Scientist: The target is an RNA 2',3'-cyclic phosphodiesterase from Verrucomicrobiota: MFKRLFVGLELPEGSRHLFRKLDPQIKGLRWLPPEQLHLTMSFIGDVDAEHEEQLRGNLAQVRVSPFFLPITGVGAFGGERPSVVWAGVGKGHPHLFALHQHIQDAVLHAGLDPDLKPFHPHITLGRARGVSRAALKPFLRDYQESEFDLWKVTSFTLFSSRLTAEGSIYTVELRQELQ

The starting design is a 64-residue minibinder: SAVMAFARFVRAMLWFLFEKGLGEDDPIYKALHALFVALSMWLSENDPDAEKSAEEEDEKEEEQ

Predicted complex (target, then binder):
């Protein structure tokens, strides 16, 4: 039996509610509920039980100290036809990038094939279909310099996802504290 | 890009040292790890493929 796995950082309760009121309510833009907000560290895909067991063992050995990560600014991917609206993390933090590298190594050492493309940390706020960049421009302009929060990152989480007609449902498979 | 190719080479070096039983306590491993982290942060800010990669990863999370 396969699970669709990814590793992400869960936003703290206080931070995840900040974005609810920012929804620009644009037709075709689905604003994510607070419960789904996260920063993806590694999308792994379909994994059988044997590889998952190895992966969980490797993830439990990751050691990176907790760190503060700014949540600042907004952006959109997809050029003139945006697909994603997101909140940024400024320049990030060296521990964020070290954590990303250790997680990718844990995936690789489990016999899985992690995506080795450059890491661009972000928090997806909304997903767009049929929305022009011009429609998003007031939102992007208004929040590009916003300093939303300072996030103390203390853990990372292995999630499984199940797709439904209404979107993804995430289940926590492992929550690992930073040390 | 040349920076991305260099980053991949440094990562391969880290993997090689890991297979030889070396880790964070080894001075060469430690130096290469710090270099890889610095290169990764630079690529995140400056490599246009980083945003494209992130968009593709977000799409995979939403697939079917």

Where does it sit?

Colleague: Binder helices 1 and 2 cover a helical stretch of the target from Pro94 to His109. The acidic helix 3 runs past the target's Lys117, His120 and Phe77 toward Phe43 and Arg127. All structures and binding effects here are computed rather than measured.

Scientist: I'm thinking about D47N for the binder. Is it worth it?

Colleague: Probably not; binding is predicted to fall. Asp47, in a binder loop, only grazes the target's Pro118, and the neutral asparagine finds no lasting partner. So faint a contact doesn't explain the drop.

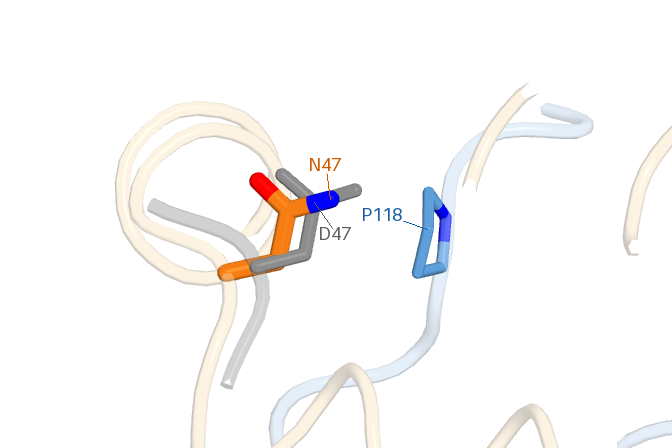
D47N beside target Pro118, with the old side chain gray, the new one orange and target residues blue. Only one of the repeated predictions is pictured each time, with dashes for its possible hydrogen bonds; the description keeps to bonds found in a majority of the models.

Scientist: Does combining S44V, E45D and E55R damage binding?

Colleague: It does; predicted binding suffers badly, and the variant can't be placed reliably. In the parent, helix 2's Ser44 hydrogen-bonds to the target's Phe119 backbone and Glu45 rests against target Lys91, while helix 3's Glu55 bonds to target Ser83. Valine lacks the hydroxyl, aspartate is shorter and arginine reverses the charge, so any could be responsible.

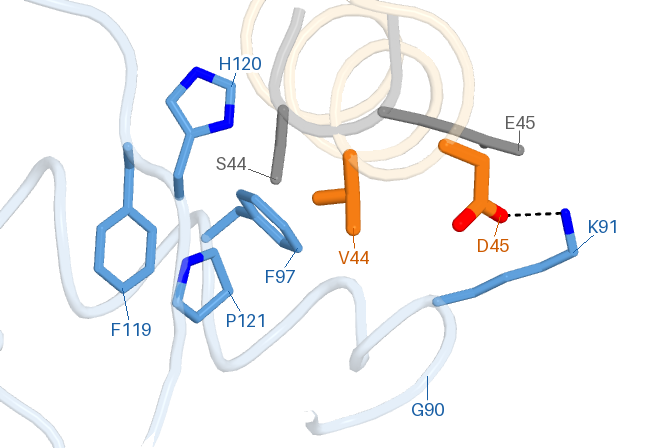
S44V and E45D with target Lys91, Phe97 and Phe119.

Scientist: Can a variant with W15L, M41E and D58E out-bind the parent?

Colleague: No, it is predicted to fall far short, with no dependable binding mode. The parent's Trp15 covers target Leu108 and His109, Met41 lies against target His93, Pro94 and Phe97, and Asp58 hydrogen-bonds to target His122 and Thr124. Putting a charge into methionine's largely nonpolar setting may be costly, though that mutation isn't isolated.

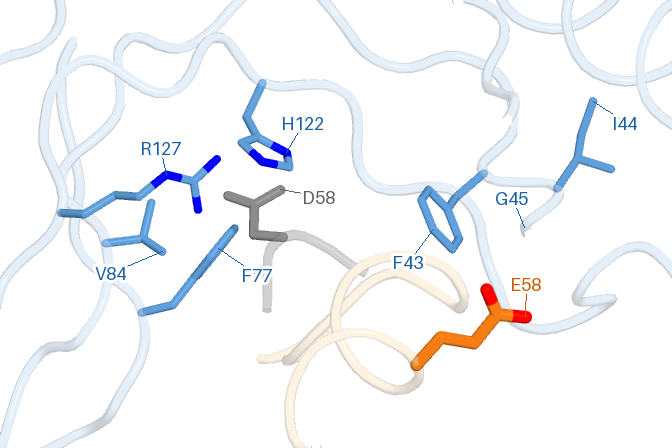
D58E laid onto the parent's pose, near target Val84, His122 and Arg127.

Scientist: Are M41Y, A54I and E61L together harmful or helpful?

Colleague: Harmful, by the prediction. On the binder, Tyr41 keeps only Phe97 of methionine's target partners, and the bulkier Ile54 trades target Phe77 for Trp86 and His122. Leu61 meets target Phe6 and Phe43 but cannot make glutamate's hydrogen bonds to His38 and Thr40. The new nonpolar contacts seem not to repay those losses.

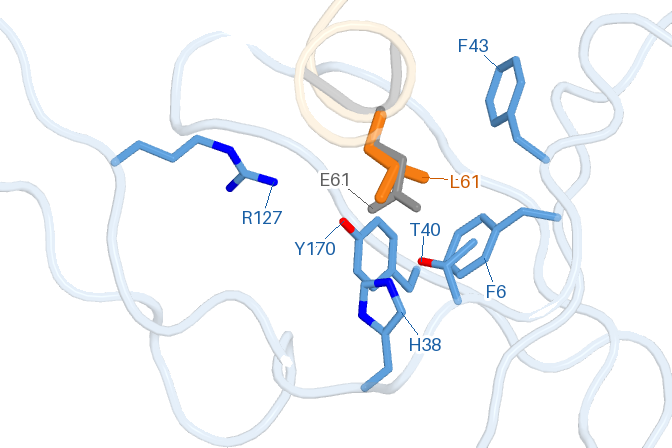
E61L among target Phe6, His38, Thr40 and Phe43.

Scientist: Would D58G, K60L and E62Y in helix 3 be worth making?

Colleague: Probably not; a large loss is predicted, and the binder's position becomes uncertain. Glycine removes the side chain that bonds to target His122 and Thr124, and may loosen the helix. Leucine replaces a lysine lying against target Phe43, and tyrosine cannot keep Glu62's salt bridges to target Arg30 and Arg127.

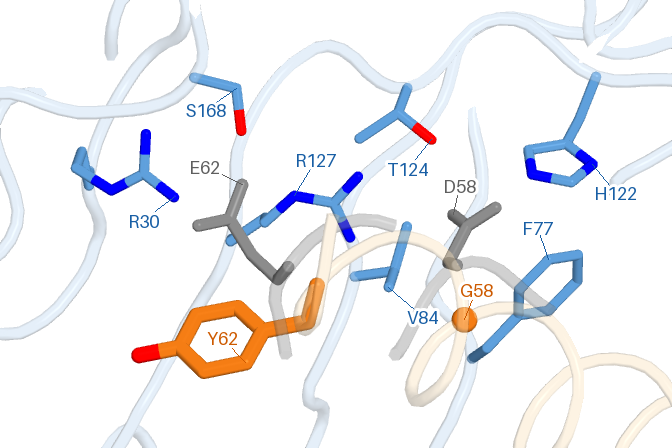
D58G and E62Y with target Arg30, His122, Thr124 and Arg127.

Scientist: Assess whether E61D alone damages binding.

Colleague: It does; modelled binding suffers severely, leaving no trustworthy pose. The charge is unchanged, but the side chain is a methylene shorter and probably struggles to reach target His38 and Thr40. Leucine at this position still allows a pose, perhaps because its nonpolar packing partly compensates.

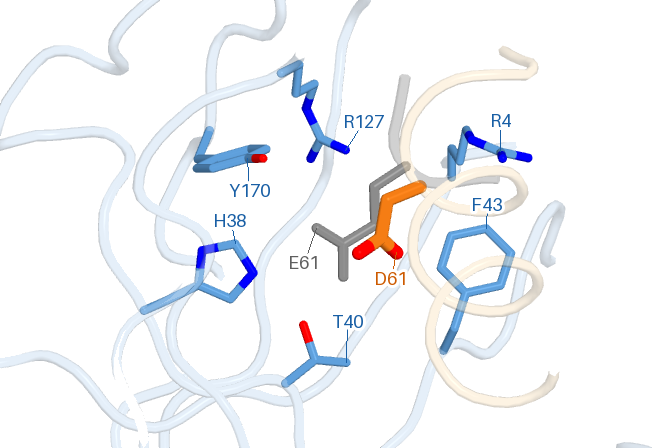
E61D near target His38, Thr40 and Phe43.

Scientist: Can W15E out-bind the parent?

Colleague: Yes, it is predicted to, and it becomes the new parent. In helix 1, tryptophan leans on target Leu108 and His109, whereas glutamate stays against His109 and adds a hydrogen bond to it. That bond may outweigh both the lost bulk and the like charge of the target's nearby Asp105.

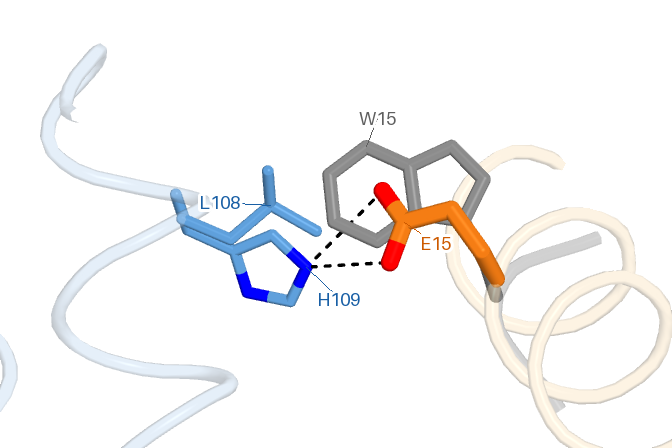
W15E beside target Leu108 and His109.

Scientist: Is the combination of M41L, S44M and A50Y harmful or helpful?

Colleague: Very harmful, apparently, and the predicted placement is unreliable. The parent's Met41 and Ser44 both touch target Phe97, while Ala50 tucks against target Pro118 and His120. Leucine adds branching, methionine removes serine's hydroxyl and tyrosine needs much more room than alanine, so crowding is plausible.

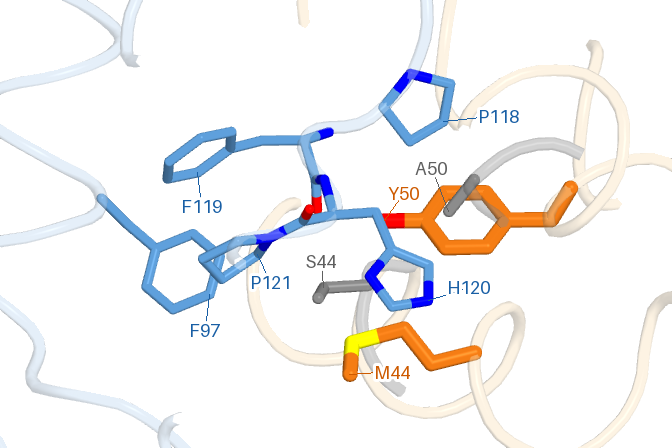
A50Y and S44M with target Phe97, Pro118, Phe119 and His120.

Scientist: I'm considering R11S, E51Q and E57D. Worth it?

Colleague: Probably not; binding is expected to fall steeply. The binder's Ser11 loses arginine's salt bridge to target Asp105, and Asp57 lets go of target Thr40 and Phe43, while Gln51 stays on target Phe77. The hydrogen bonds from binder Glu15 and Ser44 also disappear, suggesting the disturbance spreads.

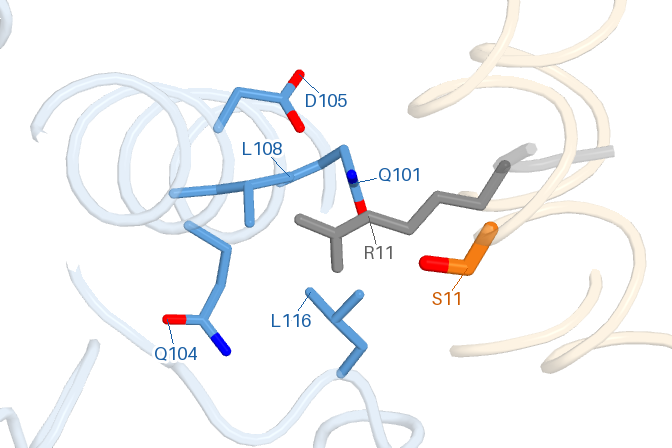
R11S near target Gln101, Asp105 and Leu116.

Scientist: Do E51D, D58R and E62D damage binding?

Colleague: They do; computed binding suffers. The binder's Asp51 gains hydrogen bonds to the target backbone at Gly78 and Gly79. But Arg58 loses the bond to target His122 and brings positive charge near Arg127, while the shorter Asp62 holds target Arg127 without Arg30. Poorer charge matching is a likely cause.

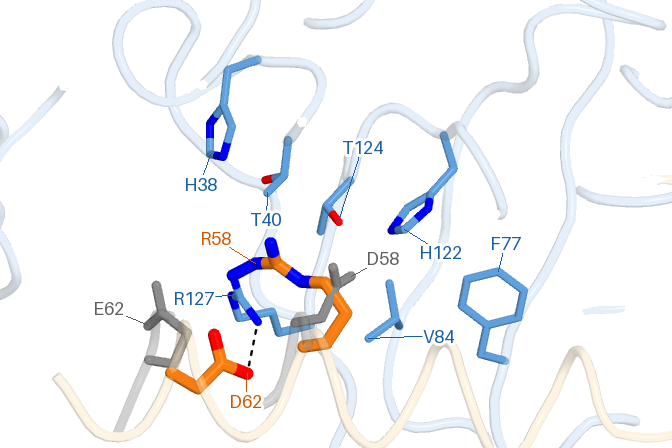
D58R and E62D with target His122, Thr124 and Arg127.

Scientist: Can F18Y, H33F and E57S together beat the parent?

Colleague: Yes, by a wide predicted margin, and all three carry forward. The binder's Tyr18 keeps the contact with target His109. In helix 2, Phe33 spans target Ala98, Gln101 and His102, where the parent's histidine meets only Ala98 and His102. Ser57 gives up glutamate's bond to the target's Phe43 backbone, so that bond looks dispensable. The less polar ring at 33 may fit better, but the credit can't be divided.

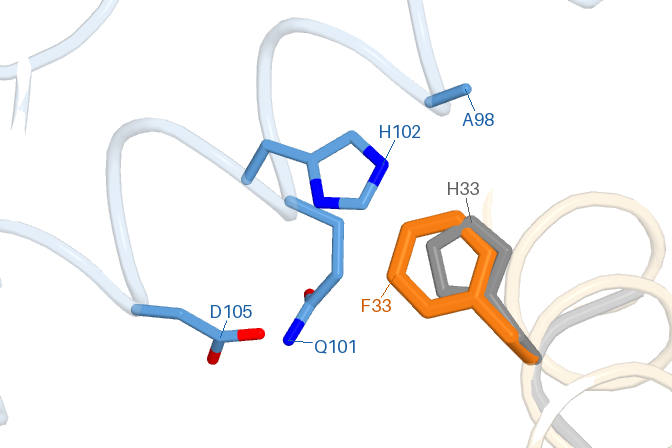
H33F against target Ala98, Gln101 and His102.

Scientist: Do S40N, A54S and E55N help or harm?

Colleague: They do considerable harm in the prediction. Binder position 40 only brushes target Phe97 either way. Ser54 loses most of alanine's packing against target Phe77 and His120, and Asn55 drops glutamate's hydrogen bond to target Ser83. A looser fit around Phe77 may be the trouble.

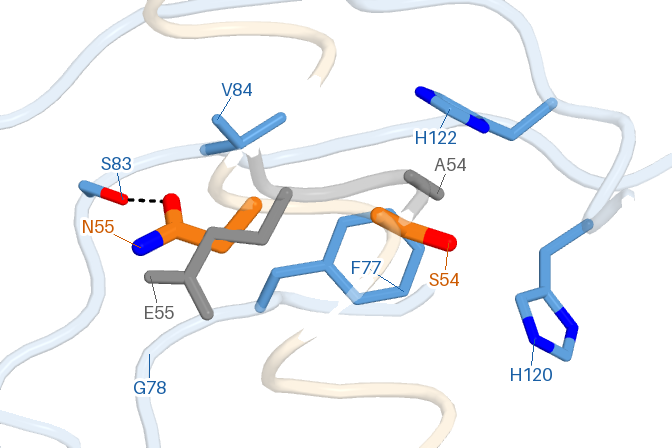
E55N and A54S near target Phe77, Ser83 and His120.

Scientist: What about E24M, E56K and E62Y? Are they worthwhile?

Colleague: Probably not; predicted binding drops sharply, and no clear pose emerges. The parent's loop residue Glu24 hydrogen-bonds to target His102, Glu56 pairs with target Lys117, and Glu62 with target Arg30 and Arg127. All these acids go, and the new lysine could repel Lys117. Both variants containing E62Y fare badly, though neither isolates it.

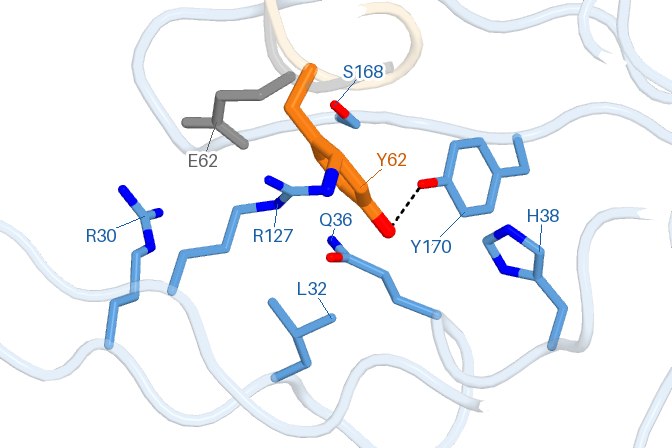
E62Y beside target Arg30 and Arg127.

Scientist: Tell me whether R11H, F36Y and D49E damage binding.

Colleague: They don't; predicted binding improves, making this the parent. The binder's His11 hydrogen-bonds to target Gln101 and Asp105, so arginine's salt bridge seems replaceable. Tyr36 stays against target Gln101. In helix 3, Glu49 forms a salt bridge with target Lys117 and touches Pro118, where aspartate has no stable partner. The extra reach may help, as may a new bond from binder Tyr18 to target His109.

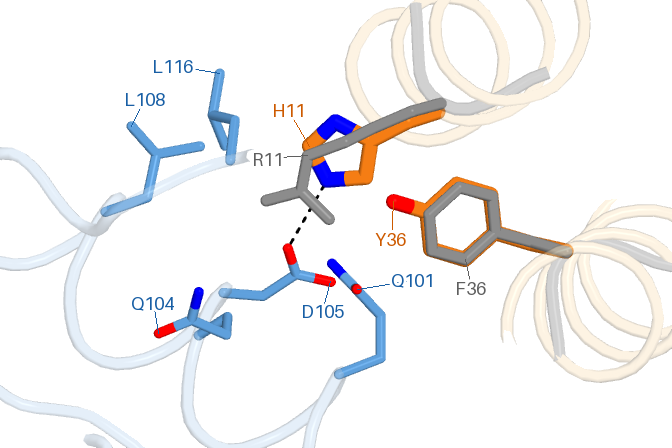
R11H and F36Y with target Gln101 and Asp105.

Scientist: Could E15Y, M41F and L43F out-bind this parent?

Colleague: No, the variant is expected to fall well short, and its docking is uncertain. Tyrosine replaces the glutamate bonded to target His109. In helix 2, rigid rings replace Met41, against target Pro94 and Phe97, and Leu43, against target Pro118. They may be too bulky for those surfaces.

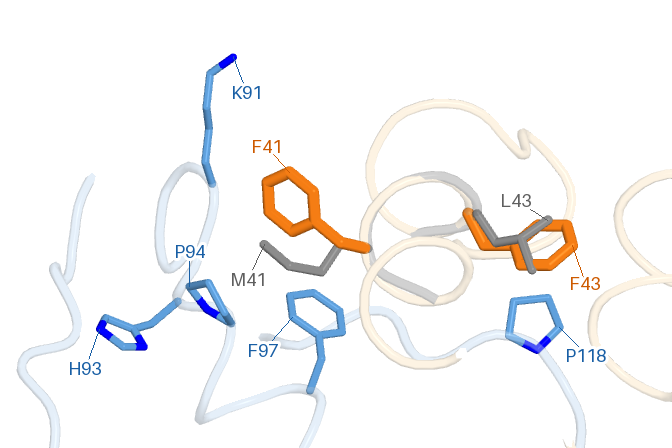
M41F and L43F near target His93, Pro94, Phe97 and Pro118.

Scientist: Are V37L, S40N and A50E harmful or helpful?

Colleague: Strongly harmful, as modelled, with no settled pose. The parent's Val37 nestles among target Pro94, Phe97 and Ala98, Ser40 skims that same Phe97, and Ala50 sits against target Pro118 and His120. Every replacement is larger, so they might hold the helices away from the target.

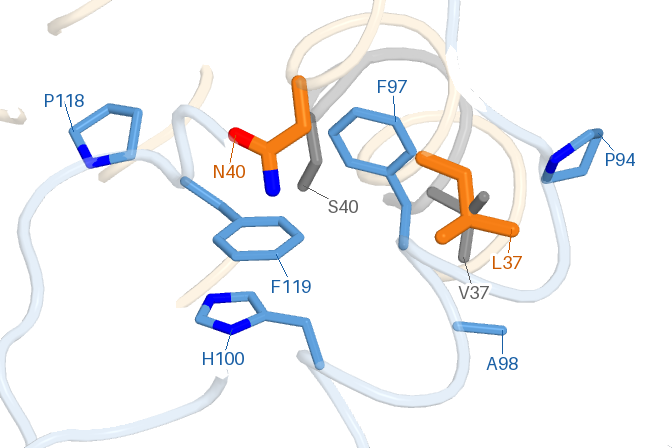
V37L and S40N with target Pro94, Phe97 and Ala98.

Scientist: I'm thinking about Y36R, E45K and Q64F. Worth it?

Colleague: Not for binding; little change is expected, so the parent stays. The binder's Arg36 gains a salt bridge to target Asp105, and the terminal Phe64 leaves target Leu163 for a patch including Phe6 and Phe43. Meanwhile Lys45 slips away from target Lys91, and binder His11 and Tyr18 lose their hydrogen bonds. Gains and losses may cancel.

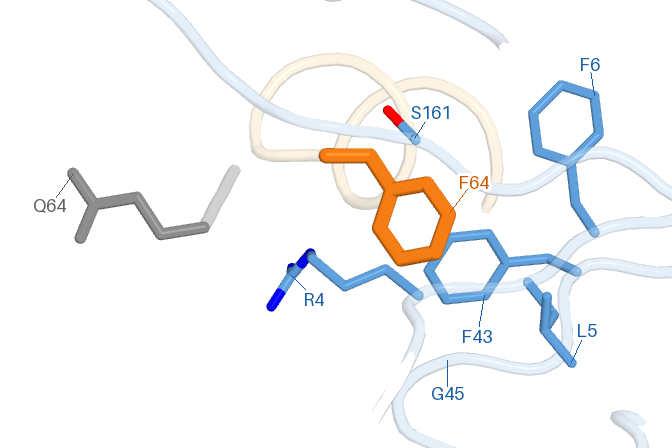
Q64F near target Arg4, Phe6, Phe43 and Ser161, with the parent laid onto the variant's pose.

Scientist: Which design comes out best overall?

Colleague: The one carrying W15E, F18Y, H33F, E57S, R11H, F36Y and D49E. It is predicted to bind far better than the start, with a confidently modelled interface. Its sequence is: SAVMAFARFVHAMLEFLYEKGLGEDDPIYKALFALYVALSMWLSENDPEAEKSAEESDEKEEEQ

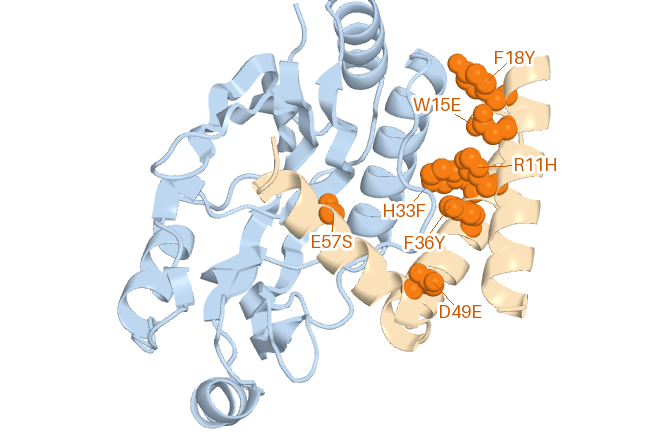
The whole final complex, with the target pale blue, the binder pale orange and side chains that differ from the start as orange spheres.

Scientist: So what does this target want from a binder?

Colleague: Along the target's helix, the predictions favor hydrogen-bonding side chains at binder positions 11, 15 and 18, facing Gln101, Asp105 and His109. Beside them, they favor nonpolar packing from the binder's Phe33, Val37 and Met41. Small residues seem to suit binder positions 44, 50 and 54, against the target loop from Pro118 to His120.

In helix 3, they favor acids of suitable length: Glu49 and Glu56 for target Lys117, Glu55 for target Ser83, Asp58 for target His122 and Thr124, Glu61 for target His38 and Thr40, and Glu62 for target Arg30 and Arg127.

They argue against enlarging the snug small residues, putting a charge or ring at 41, and shortening, removing or reversing those acids. Most of this is inferred from combined mutations, so the firmest predicted preferences at the interface are glutamate over tryptophan at 15 and glutamate over aspartate at 61.